A binder for this site on the ribosomal silencing factor RsfS, from a Flavobacteriales bacterium, has to solve a mixed chemical problem. Aromatic and aliphatic side chains, spread over helices, strands and loops, lie among acids and lysines, so covering the greasy surface also means accommodating the charges beside it. The binder here was an antibody Fv. All structures were predicted, and every verdict on binding was computed from their interfaces rather than measured.

Target sequence: MKINKVLKTSEILSSIIIKGMQEVKAKEIVSLDLRNIEVSICDFFIVCHSTSNTHSSAIAESVIEETLLSFKEKPWQKEGLTNGDWILLDYGNVVVHIFQKEIRDYYKIEKLWGDANIEVIKETG

Starting antibody: VH: EVQLQQSGPELVKPGASVKMSCKASGYTFTDEHIHWVKQKPGQGLEWIGYIYPDTGSTKYNEKFKGKATLTSDKSSSTAYMELSSLASEDSAVYYCARLGSGYALGYWGQGTLVTVSA VL: NIMMTQSPSSLAVSAGEKVTMSCKSSQSLYIRGLFLNGLAWYQQKPGQSPKLLIYWASRRYSGVPDRFTGSGSGTDFTLTISSVQAEDLAVYYCHQNNGGSTFGGGTKLEIK

The predicted pose of the binder on its target:
Amino acid sequence: MKINKVLKTSEILSSIIIKGMQEVKAKEIVSLDLRNIEVSICDFFIVCHSTSNTHSSAIAESVIEETLLSFKEKPWQKEGLTNGDWILLDYGNVVVHIFQKEIRDYYKIEKLWGDANIEVIKETG
Amino acid sequence: EVQLQQSGPELVKPGASVKMSCKASGYTFTDEHIHWVKQKPGQGLEWIGYIYPDTGSTKYNEKFKGKATLTSDKSSSTAYMELSSLASEDSAVYYCARLGSGYALGYWGQGTLVTVSA
Amino acid sequence: NIMMTQSPSSLAVSAGEKVTMSCKSSQSLYIRGLFLNGLAWYQQKPGQSPKLLIYWASRRYSGVPDRFTGSGSGTDFTLTISSVQAEDLAVYYCHQNNGGSTFGGGTKLEIK
Repeated sequence: MKINKVLKTSEILSSIIIKGMQEVKAKEIVSLDLRNIEVSICDFFIVCHSTSNTHSSAIAESVIEETLLSFKEKPWQKEGLTNGDWILLDYGNVVVHIFQKEIRDYYKIEKLWGDANIEVIKETG
Repeated sequence: EVQLQQSGPELVKPGASVKMSCKASGYTFTDEHIHWVKQKPGQGLEWIGYIYPDTGSTKYNEKFKGKATLTSDKSSSTAYMELSSLASEDSAVYYCARLGSGYALGYWGQGTLVTVSA
Repeated sequence: NIMMTQSPSSLAVSAGEKVTMSCKSSQSLYIRGLFLNGLAWYQQKPGQSPKLLIYWASRRYSGVPDRFTGSGSGTDFTLTISSVQAEDLAVYYCHQNNGGSTFGGGTKLEIK
């Protein structure tokens, strides 16, 4: 894994991503720490869900804006899976998953990586 | 144990409609999507669509839009599929199924045979 | 739609022989955000419902004997039965659920 000389760490990037999610009230934000998994190829999954397709897009835009402003980082790739009901932002060391609620309940990706250290981000409100 | 119990065989005339059922047990019905799959005699498997019982939300294979209608009843833990304007190509076994591991269909009903006969 | 092509369409072997069958998809089934291939294999014995054998391309479902092995990635996948038994008489289907849901056309296995 190559670390940028500007000293970007996956923990700092994850915090900035979470801030972007919170700014637009993303639901049930969860951080999955994959660093303890022997075959892991990234450090974190940051997972949340939205209430609508419009809300999903707003979350993705807020995360991208926050990471650009605070860390000068853009995602390598933005993908809409399952006809846009699952937005993926790939930052290399950190992968962002933005689901519509029903699609999150369908795929249950937190359960898929049961060996990960899971942090539930408390909602401020 | 998870079980999906489907309604019995149907013999119907061309142009009619049929509604079949899939009764779920052994898990919380509203937690999981119910998928429907068609199999013509001696042929392969074809996905029809799914319903999410919690919300009633559905998704259809484009080929079956207008042909199949998926509904469910939370109180009886039963999913339904209605097929309209039946023709000979609709003669098939129809399965309901639920996801198990890996987004794969791990639990299957026994199938409902539909025969469309002139 | 992601097209799934299975080969051969049928084959016949003697008990104890090794069998290999192929499934090819028109698009990669690798899910980048999950680092997994979304490919499943099912067994359907005569007169029965399909049964899940393999998920994530290579993981055996509960109760599936060790003689069944799934492999491959991206667009090319293989199901191998290392020592075929009489009860393995079935049609085998591959399946993807990444973008829509599609099954392959099946491979019919007969035991001589």

Antibody residues are marked HC or LC, for heavy or light chain, and numbered sequentially along each chain; unmarked residues belong to the target. Each design was built on the incumbent, the best one so far, and compared with it.

The first design put tyrosine in place of HC His35, threonine in place of HC Ser57 and aspartate in place of HC Tyr103. The histidine had rested on Tyr106 and hydrogen-bonded to it, the serine had bonded to Glu102, and the tyrosine had lain against Tyr107 while bonding to its backbone. This variant's predicted binding fell short of the incumbent's. It could not be placed reliably, so its contacts were unknown, though disturbing the partners of both target tyrosines at once was a plausible cause.

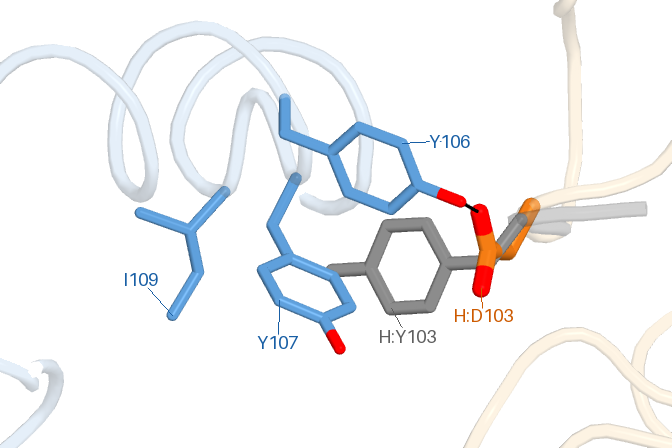
Aspartate in place of HC Tyr103 near Tyr106, Tyr107 and Ile109, with the old side chain gray, the new one orange and target residues blue. Throughout, dashed lines are the polar contacts of just the one model drawn; a bond that most other predictions lack is treated as absent in the text.

The next design had methionine in place of HC Ser57, the hydrogen-bond partner of Glu102, and histidine in place of HC Lys59, which had no steady contact. The computed outcome was no real change in binding, and the incumbent stayed. Methionine leaned against Glu102 and histidine grazed it, while HC His33 and HC Tyr52 lost their contacts with that acid. HC Glu32 moved its salt bridge from Lys108 to Lys111. The serine's bond seemed replaceable.

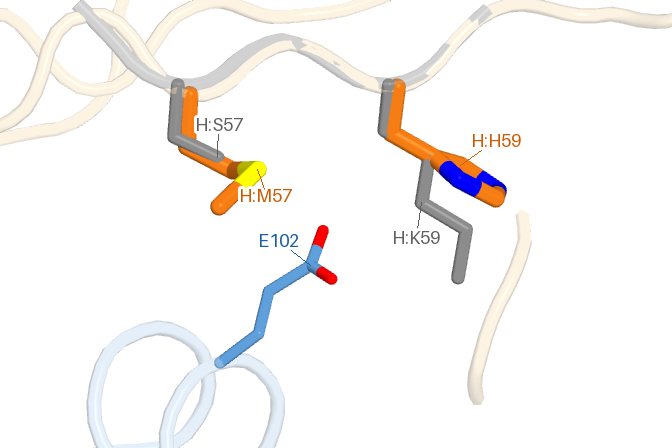
Methionine in place of HC Ser57 and histidine in place of HC Lys59 beside Glu102, with the old binder laid onto the new pose.

Phenylalanine in place of LC Leu36, a CDR-L1 residue that sat against Leu112, was tried alone. It had a neutral influence on modelled binding and was not kept. The ring met the same Leu112, suggesting that a larger hydrophobe simply repeated the leucine's job.

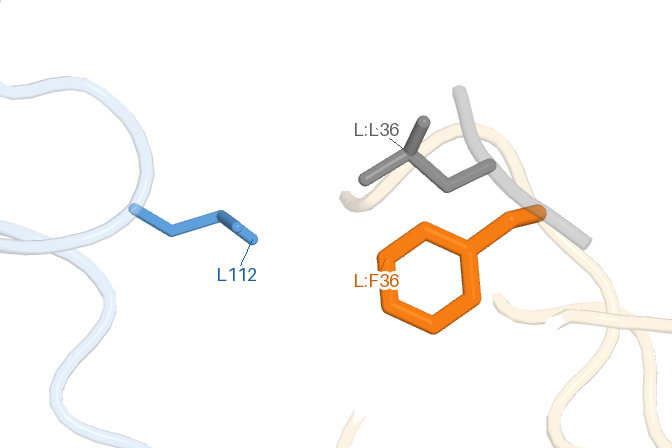
Phenylalanine in place of LC Leu36 beside Leu112.

Tyrosine in place of HC His33 came together with phenylalanine in place of LC Leu34. The histidine had bonded to Glu102 and touched Tyr106, and the leucine had nestled among Trp86, Ile109 and Leu112. The variant was predicted to underperform the incumbent, and its position on the target was uncertain. A rigid ring may have fitted poorly where the branched leucine sat, but the tyrosine could equally have been responsible.

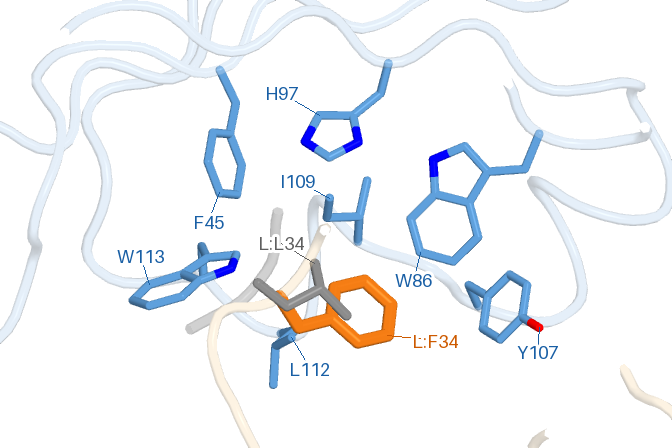
Phenylalanine in place of LC Leu34 among target residues including Trp86, Ile109 and Leu112.

Another design placed leucine at HC Glu32 and prolines at HC Tyr52 and HC Thr55. The glutamate had paired with Lys108, the tyrosine had covered Glu102 and Asp105 and bonded to the latter, and the threonine had only brushed Glu102. The result was a predicted loss of binding, with no dependable model of the complex. The new side chains could supply neither the salt bridge nor the hydrogen bond, and the prolines may also have distorted CDR-H2.

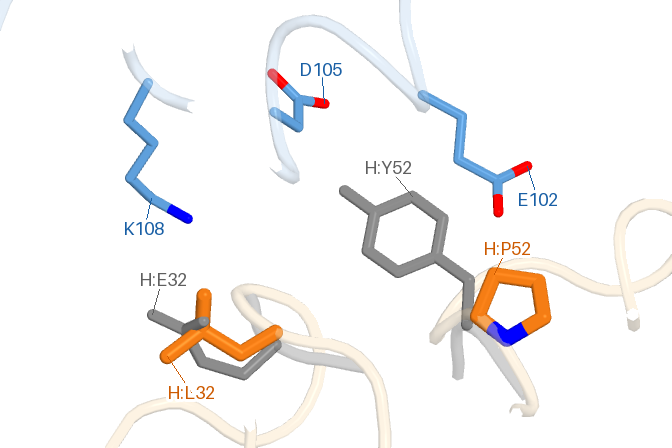
Proline in place of HC Tyr52 and leucine in place of HC Glu32 near Glu102, Asp105 and Lys108, with the variant laid onto the earlier design's pose.

Methionine in place of HC Tyr50, threonine in place of LC Gly33 and glutamate in place of LC Leu34 followed. The tyrosine had skimmed Glu102 and Ile103, the glycine had lain close to Phe45, Leu88, Val95 and His97, and the leucine had occupied its hydrophobic niche by Trp86. These changes strongly disfavored binding in the prediction, which settled on no trustworthy arrangement. Burying a carboxylate among nonpolar groups is costly and was the likeliest explanation, although threonine may also have crowded the glycine's space.

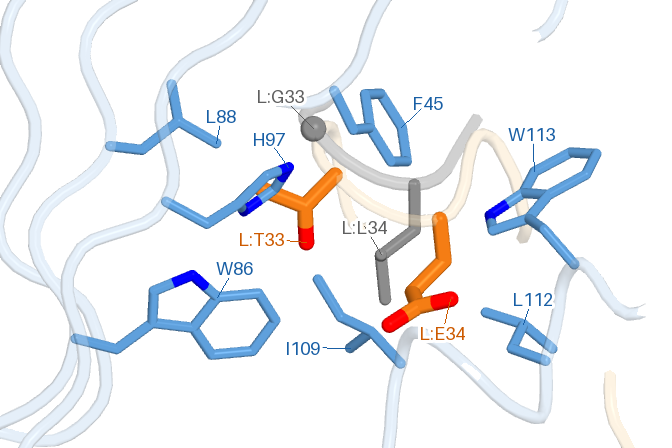
Glutamate in place of LC Leu34 and threonine in place of LC Gly33 near Phe45, Trp86, Ile109 and Leu112, with the variant laid onto the earlier design's pose.

Valine in place of HC Tyr50 was then paired with asparagine in place of HC Thr55, both originals having made only glancing contact around Glu102. Computed binding was poorer than the incumbent's, and the docking was again uncertain. Such light contacts did not explain the loss; perhaps the tyrosine helped support the neighboring loops.

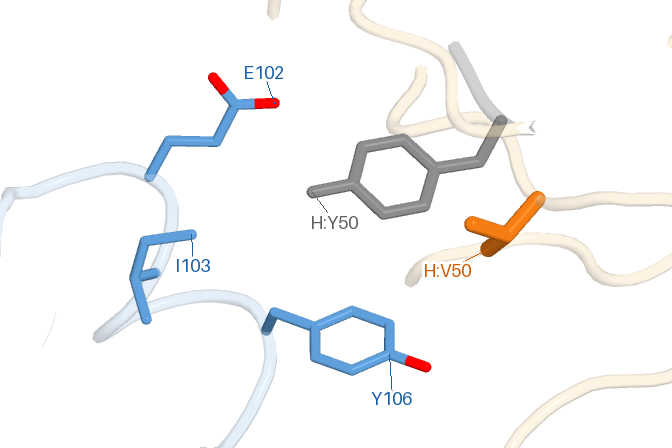
Valine in place of HC Tyr50 near Glu102, Ile103 and Tyr106.

Arginine in place of LC Leu36, the partner of Leu112, was a single change. Its outcome was a predicted gain in binding, and this design became the incumbent. The arginine only grazed Trp113, while LC Arg32 came to rest on Leu88 and HC Glu32 switched to Lys111. HC His33 and HC Tyr52 let go of Glu102, as they had in the neutral designs. These contacts gave no clear reason for the gain. Since phenylalanine had made no difference here, the position may have suited a flexible chain whose charged tip could reach water.

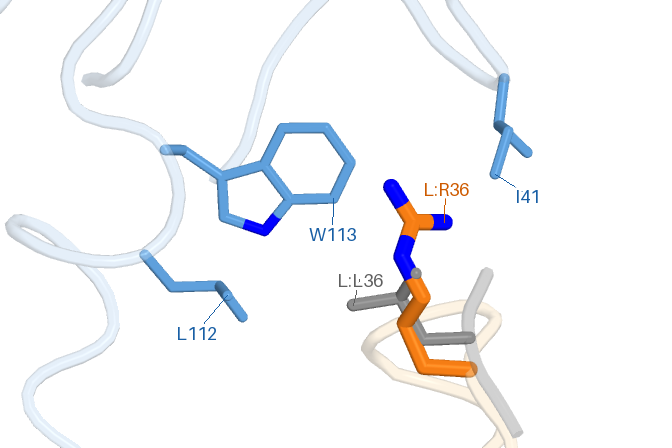
Arginine in place of LC Leu36 near Ile41, Leu112 and Trp113.

On that background came phenylalanine in place of HC His33, which now lay against Asp105 and Tyr106, and threonine in place of HC Tyr103, the partner of Tyr107. The pair favored modelled binding, and both were carried forward. Phenylalanine spanned Glu102, Asp105 and Tyr106, while threonine gave up the backbone bond but touched both Tyr106 and Tyr107. HC Tyr52 regained its contact with Glu102 and its bond to Asp105, and HC Glu32 returned to Lys108. A closer fit along this helical face probably helped, though neither change could be credited alone.

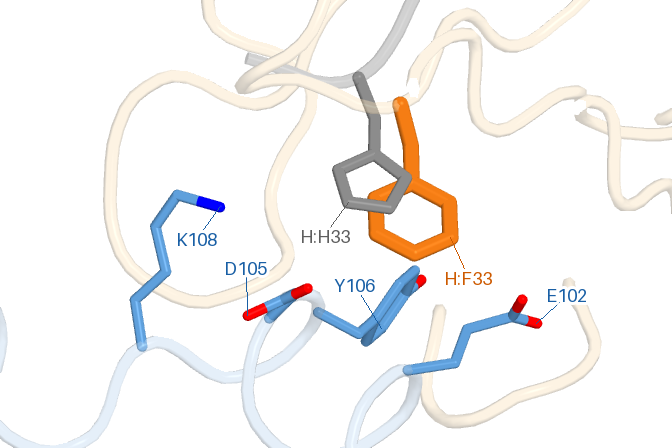
Phenylalanine in place of HC His33 beside Glu102, Asp105, Tyr106 and Lys108.

A further design had methionines in place of HC His35 and LC Asn98, and tyrosine in place of LC Arg32. The histidine had rested on Tyr106, the asparagine had brushed Tyr107, and the arginine had bonded to Gln77 and formed salt bridges with Glu79 and Asp90. Its predicted binding fell far below the incumbent's. HC Met35 scarcely reached Tyr106, and LC Met98 remained marginal. The tyrosine bonded to Gln77 and Asp90 but could not form ion pairs. Losing charge complementarity, loosening the hold on Tyr106, or both may have been to blame.

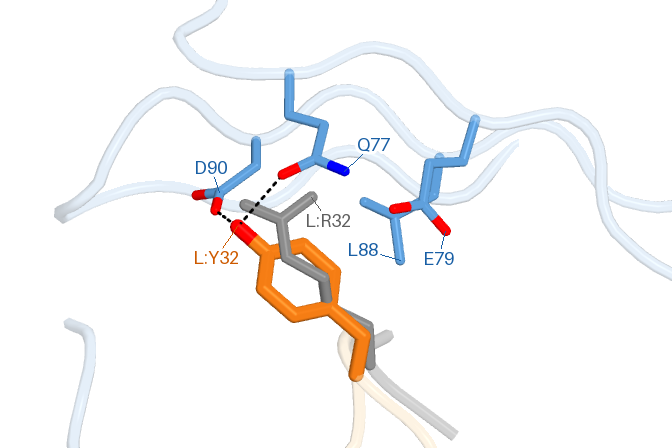
Tyrosine in place of LC Arg32 among Gln77, Glu79, Leu88 and Asp90.

Glycine in place of HC Asp31 was combined with aspartate in place of LC Asn98 and isoleucine in place of LC Gly99. HC Asp31 had bonded to Lys108 through its backbone, and the CDR-L3 residues had made only faint contact with Tyr107. The computed outcome was a gain in binding, and all three changes entered the incumbent. Glycine preserved the backbone bond, and isoleucine found no steady partner. The new aspartate lay against Tyr107 and hydrogen-bonded to it, making it the most likely contributor, since a carboxylate is a good acceptor for a phenolic hydroxyl.

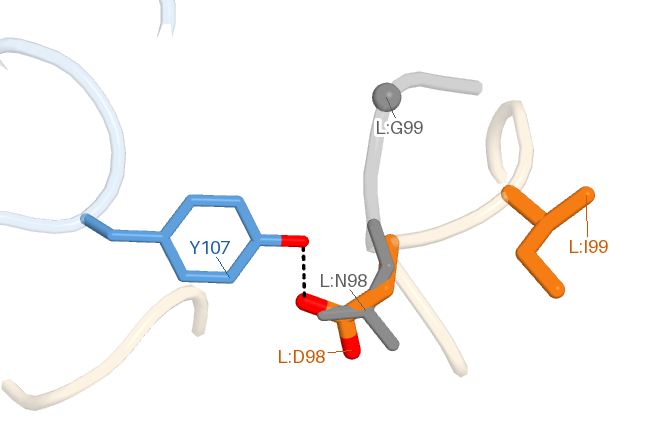
Aspartate in place of LC Asn98 and isoleucine in place of LC Gly99 beside Tyr107.

Lysine in place of LC Arg32 was tested by itself, removing a side chain that engaged Gln77, Glu79, Leu88 and Asp90. Its predicted influence on binding was neutral, so the arginine stayed. Lysine kept only the hydrogen bond to Gln77. Those particular salt bridges were apparently dispensable, perhaps because a positive charge near the acids sufficed.

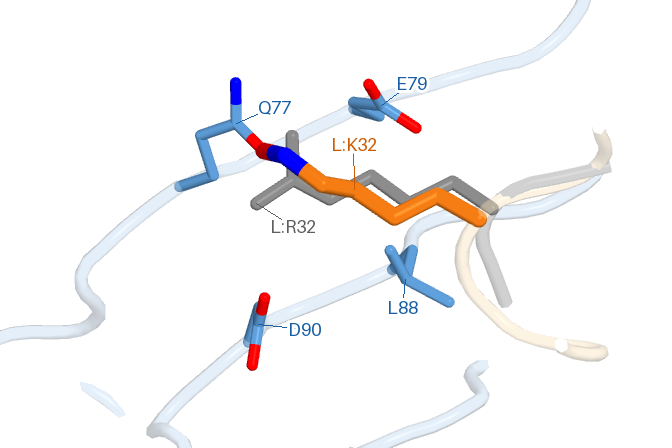
Lysine in place of LC Arg32 near Gln77, Glu79, Leu88 and Asp90.

Methionine in place of HC Phe33, glutamate in place of HC Leu99 and phenylalanine in place of LC Arg36 came next. The ring had covered Glu102, Asp105 and Tyr106, the leucine had pressed on Tyr106, and the arginine by now lay against Trp113. The variant was predicted to bind far less well than the incumbent. Methionine retained only Tyr106, and glutamate left that ring for weak contact with Lys108 and Lys111, while LC Phe36 still met Trp113. Stripping nonpolar cover from Tyr106 probably hurt, and giving up the previously helpful arginine may have added to it.

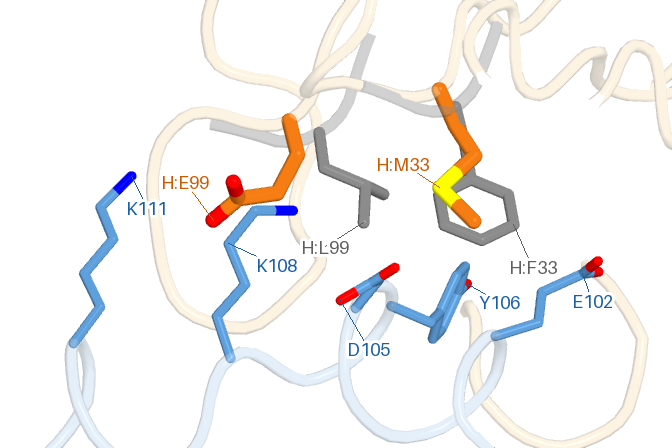
Methionine in place of HC Phe33 and glutamate in place of HC Leu99 near Glu102, Asp105, Tyr106, Lys108 and Lys111.

Glycine in place of HC Ser101 accompanied lysine in place of LC Arg32 and tyrosine in place of LC Phe35. The serine had no steady contact, the arginine had paired with Glu79 and Asp90, and the phenylalanine had sat against Ile41 and Phe45. The outcome was a modelled gain in binding, and all three were adopted. Tyrosine kept the old ring's partners and added Trp113, lysine formed a salt bridge with Glu79, and glycine stayed clear of the target. Because lysine alone had been neutral, the tyrosine's longer reach or a more pliable CDR-H3 seemed the better explanation.

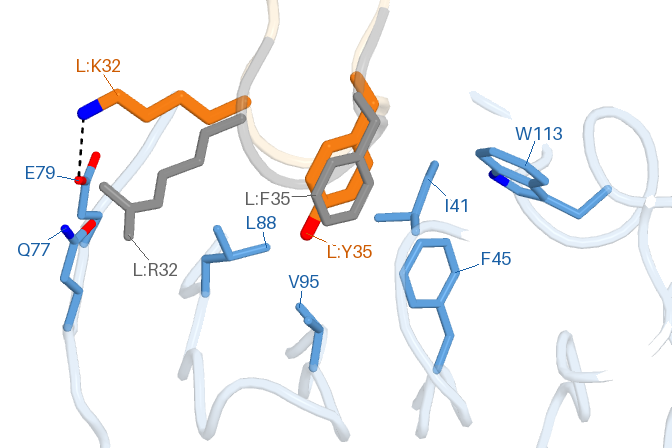
Lysine in place of LC Arg32 and tyrosine in place of LC Phe35 near Ile41, Phe45, Glu79 and Trp113.

Arginine in place of HC Phe33 was paired with glutamate in place of LC Trp56, replacing the rings that lay on the Glu102 to Tyr106 stretch and on Leu112, respectively. Together they strongly disfavored predicted binding and were discarded. Arginine formed a salt bridge with Glu102 and still touched Tyr106, but glutamate hardly reached Leu112. HC Ser57 lost its bond to Glu102, and LC Arg36 slipped off Trp113. The new ion pair apparently could not repay the lost aromatic packing.

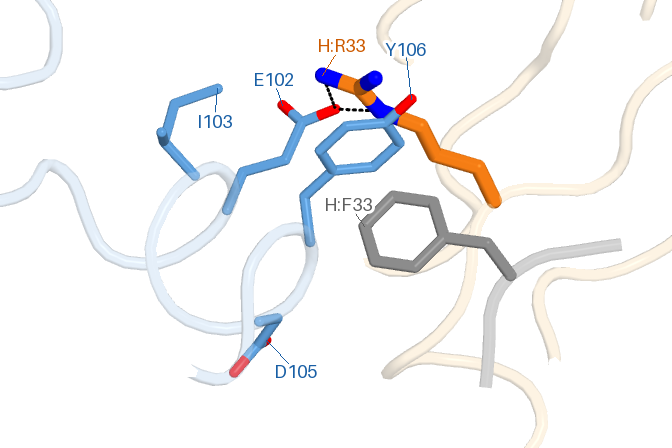
Arginine in place of HC Phe33 beside Glu102, Ile103, Asp105 and Tyr106.

The best design overall was the one that introduced LC Tyr35. It carried HC Gly31, Phe33, Gly101 and Thr103 with LC Lys32, Tyr35, Arg36, Asp98 and Ile99. Its interface was modelled with confidence, and its predicted binding was far better than the starting antibody's.

Final antibody: VH: EVQLQQSGPELVKPGASVKMSCKASGYTFTGEFIHWVKQKPGQGLEWIGYIYPDTGSTKYNEKFKGKATLTSDKSSSTAYMELSSLASEDSAVYYCARLGGGTALGYWGQGTLVTVSA VL: NIMMTQSPSSLAVSAGEKVTMSCKSSQSLYIKGLYRNGLAWYQQKPGQSPKLLIYWASRRYSGVPDRFTGSGSGTDFTLTISSVQAEDLAVYYCHQNDIGSTFGGGTKLEIK

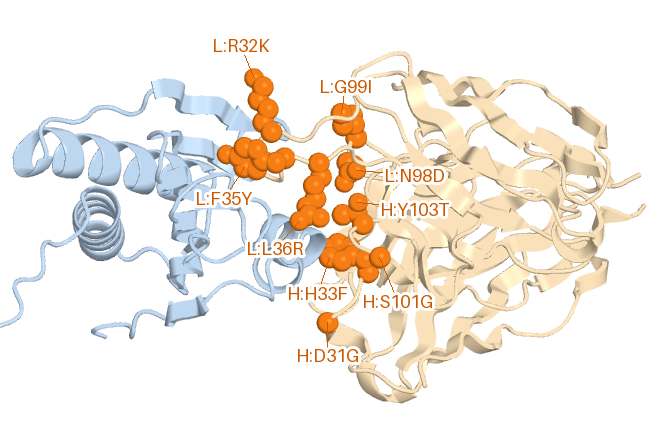
The final complex, with the target pale blue, the binder pale orange and the side chains that differ from the start as orange spheres.

The predictions favored a binder that covered two nonpolar regions and met the charges at their rims. Around Tyr106 and Tyr107, that meant phenylalanine at HC 33, leucine at HC 99 and a compact threonine at HC 103, with hydrogen bonds from LC Asn97 and LC Asp98. Across Ile41, Phe45, Trp86, Ile109, Leu112 and Trp113, it meant aliphatic side chains at LC 31 and LC 34, aromatic ones at LC 35 and LC 56, and arginine at LC 36, the only gain traced to a single change. At the edges, the favored designs kept a base at LC 32 near Glu79, an acid at HC 32 near Lys108, and hydroxyls at HC 50, HC 52 and HC 57 facing Glu102 and Asp105. The changes to avoid, all judged only in combinations, were acids replacing the hydrophobes at LC 34, LC 56 or HC 99, flexible chains replacing the ring at HC 33, prolines in CDR-H2, and loss of HC His35 or HC Tyr50.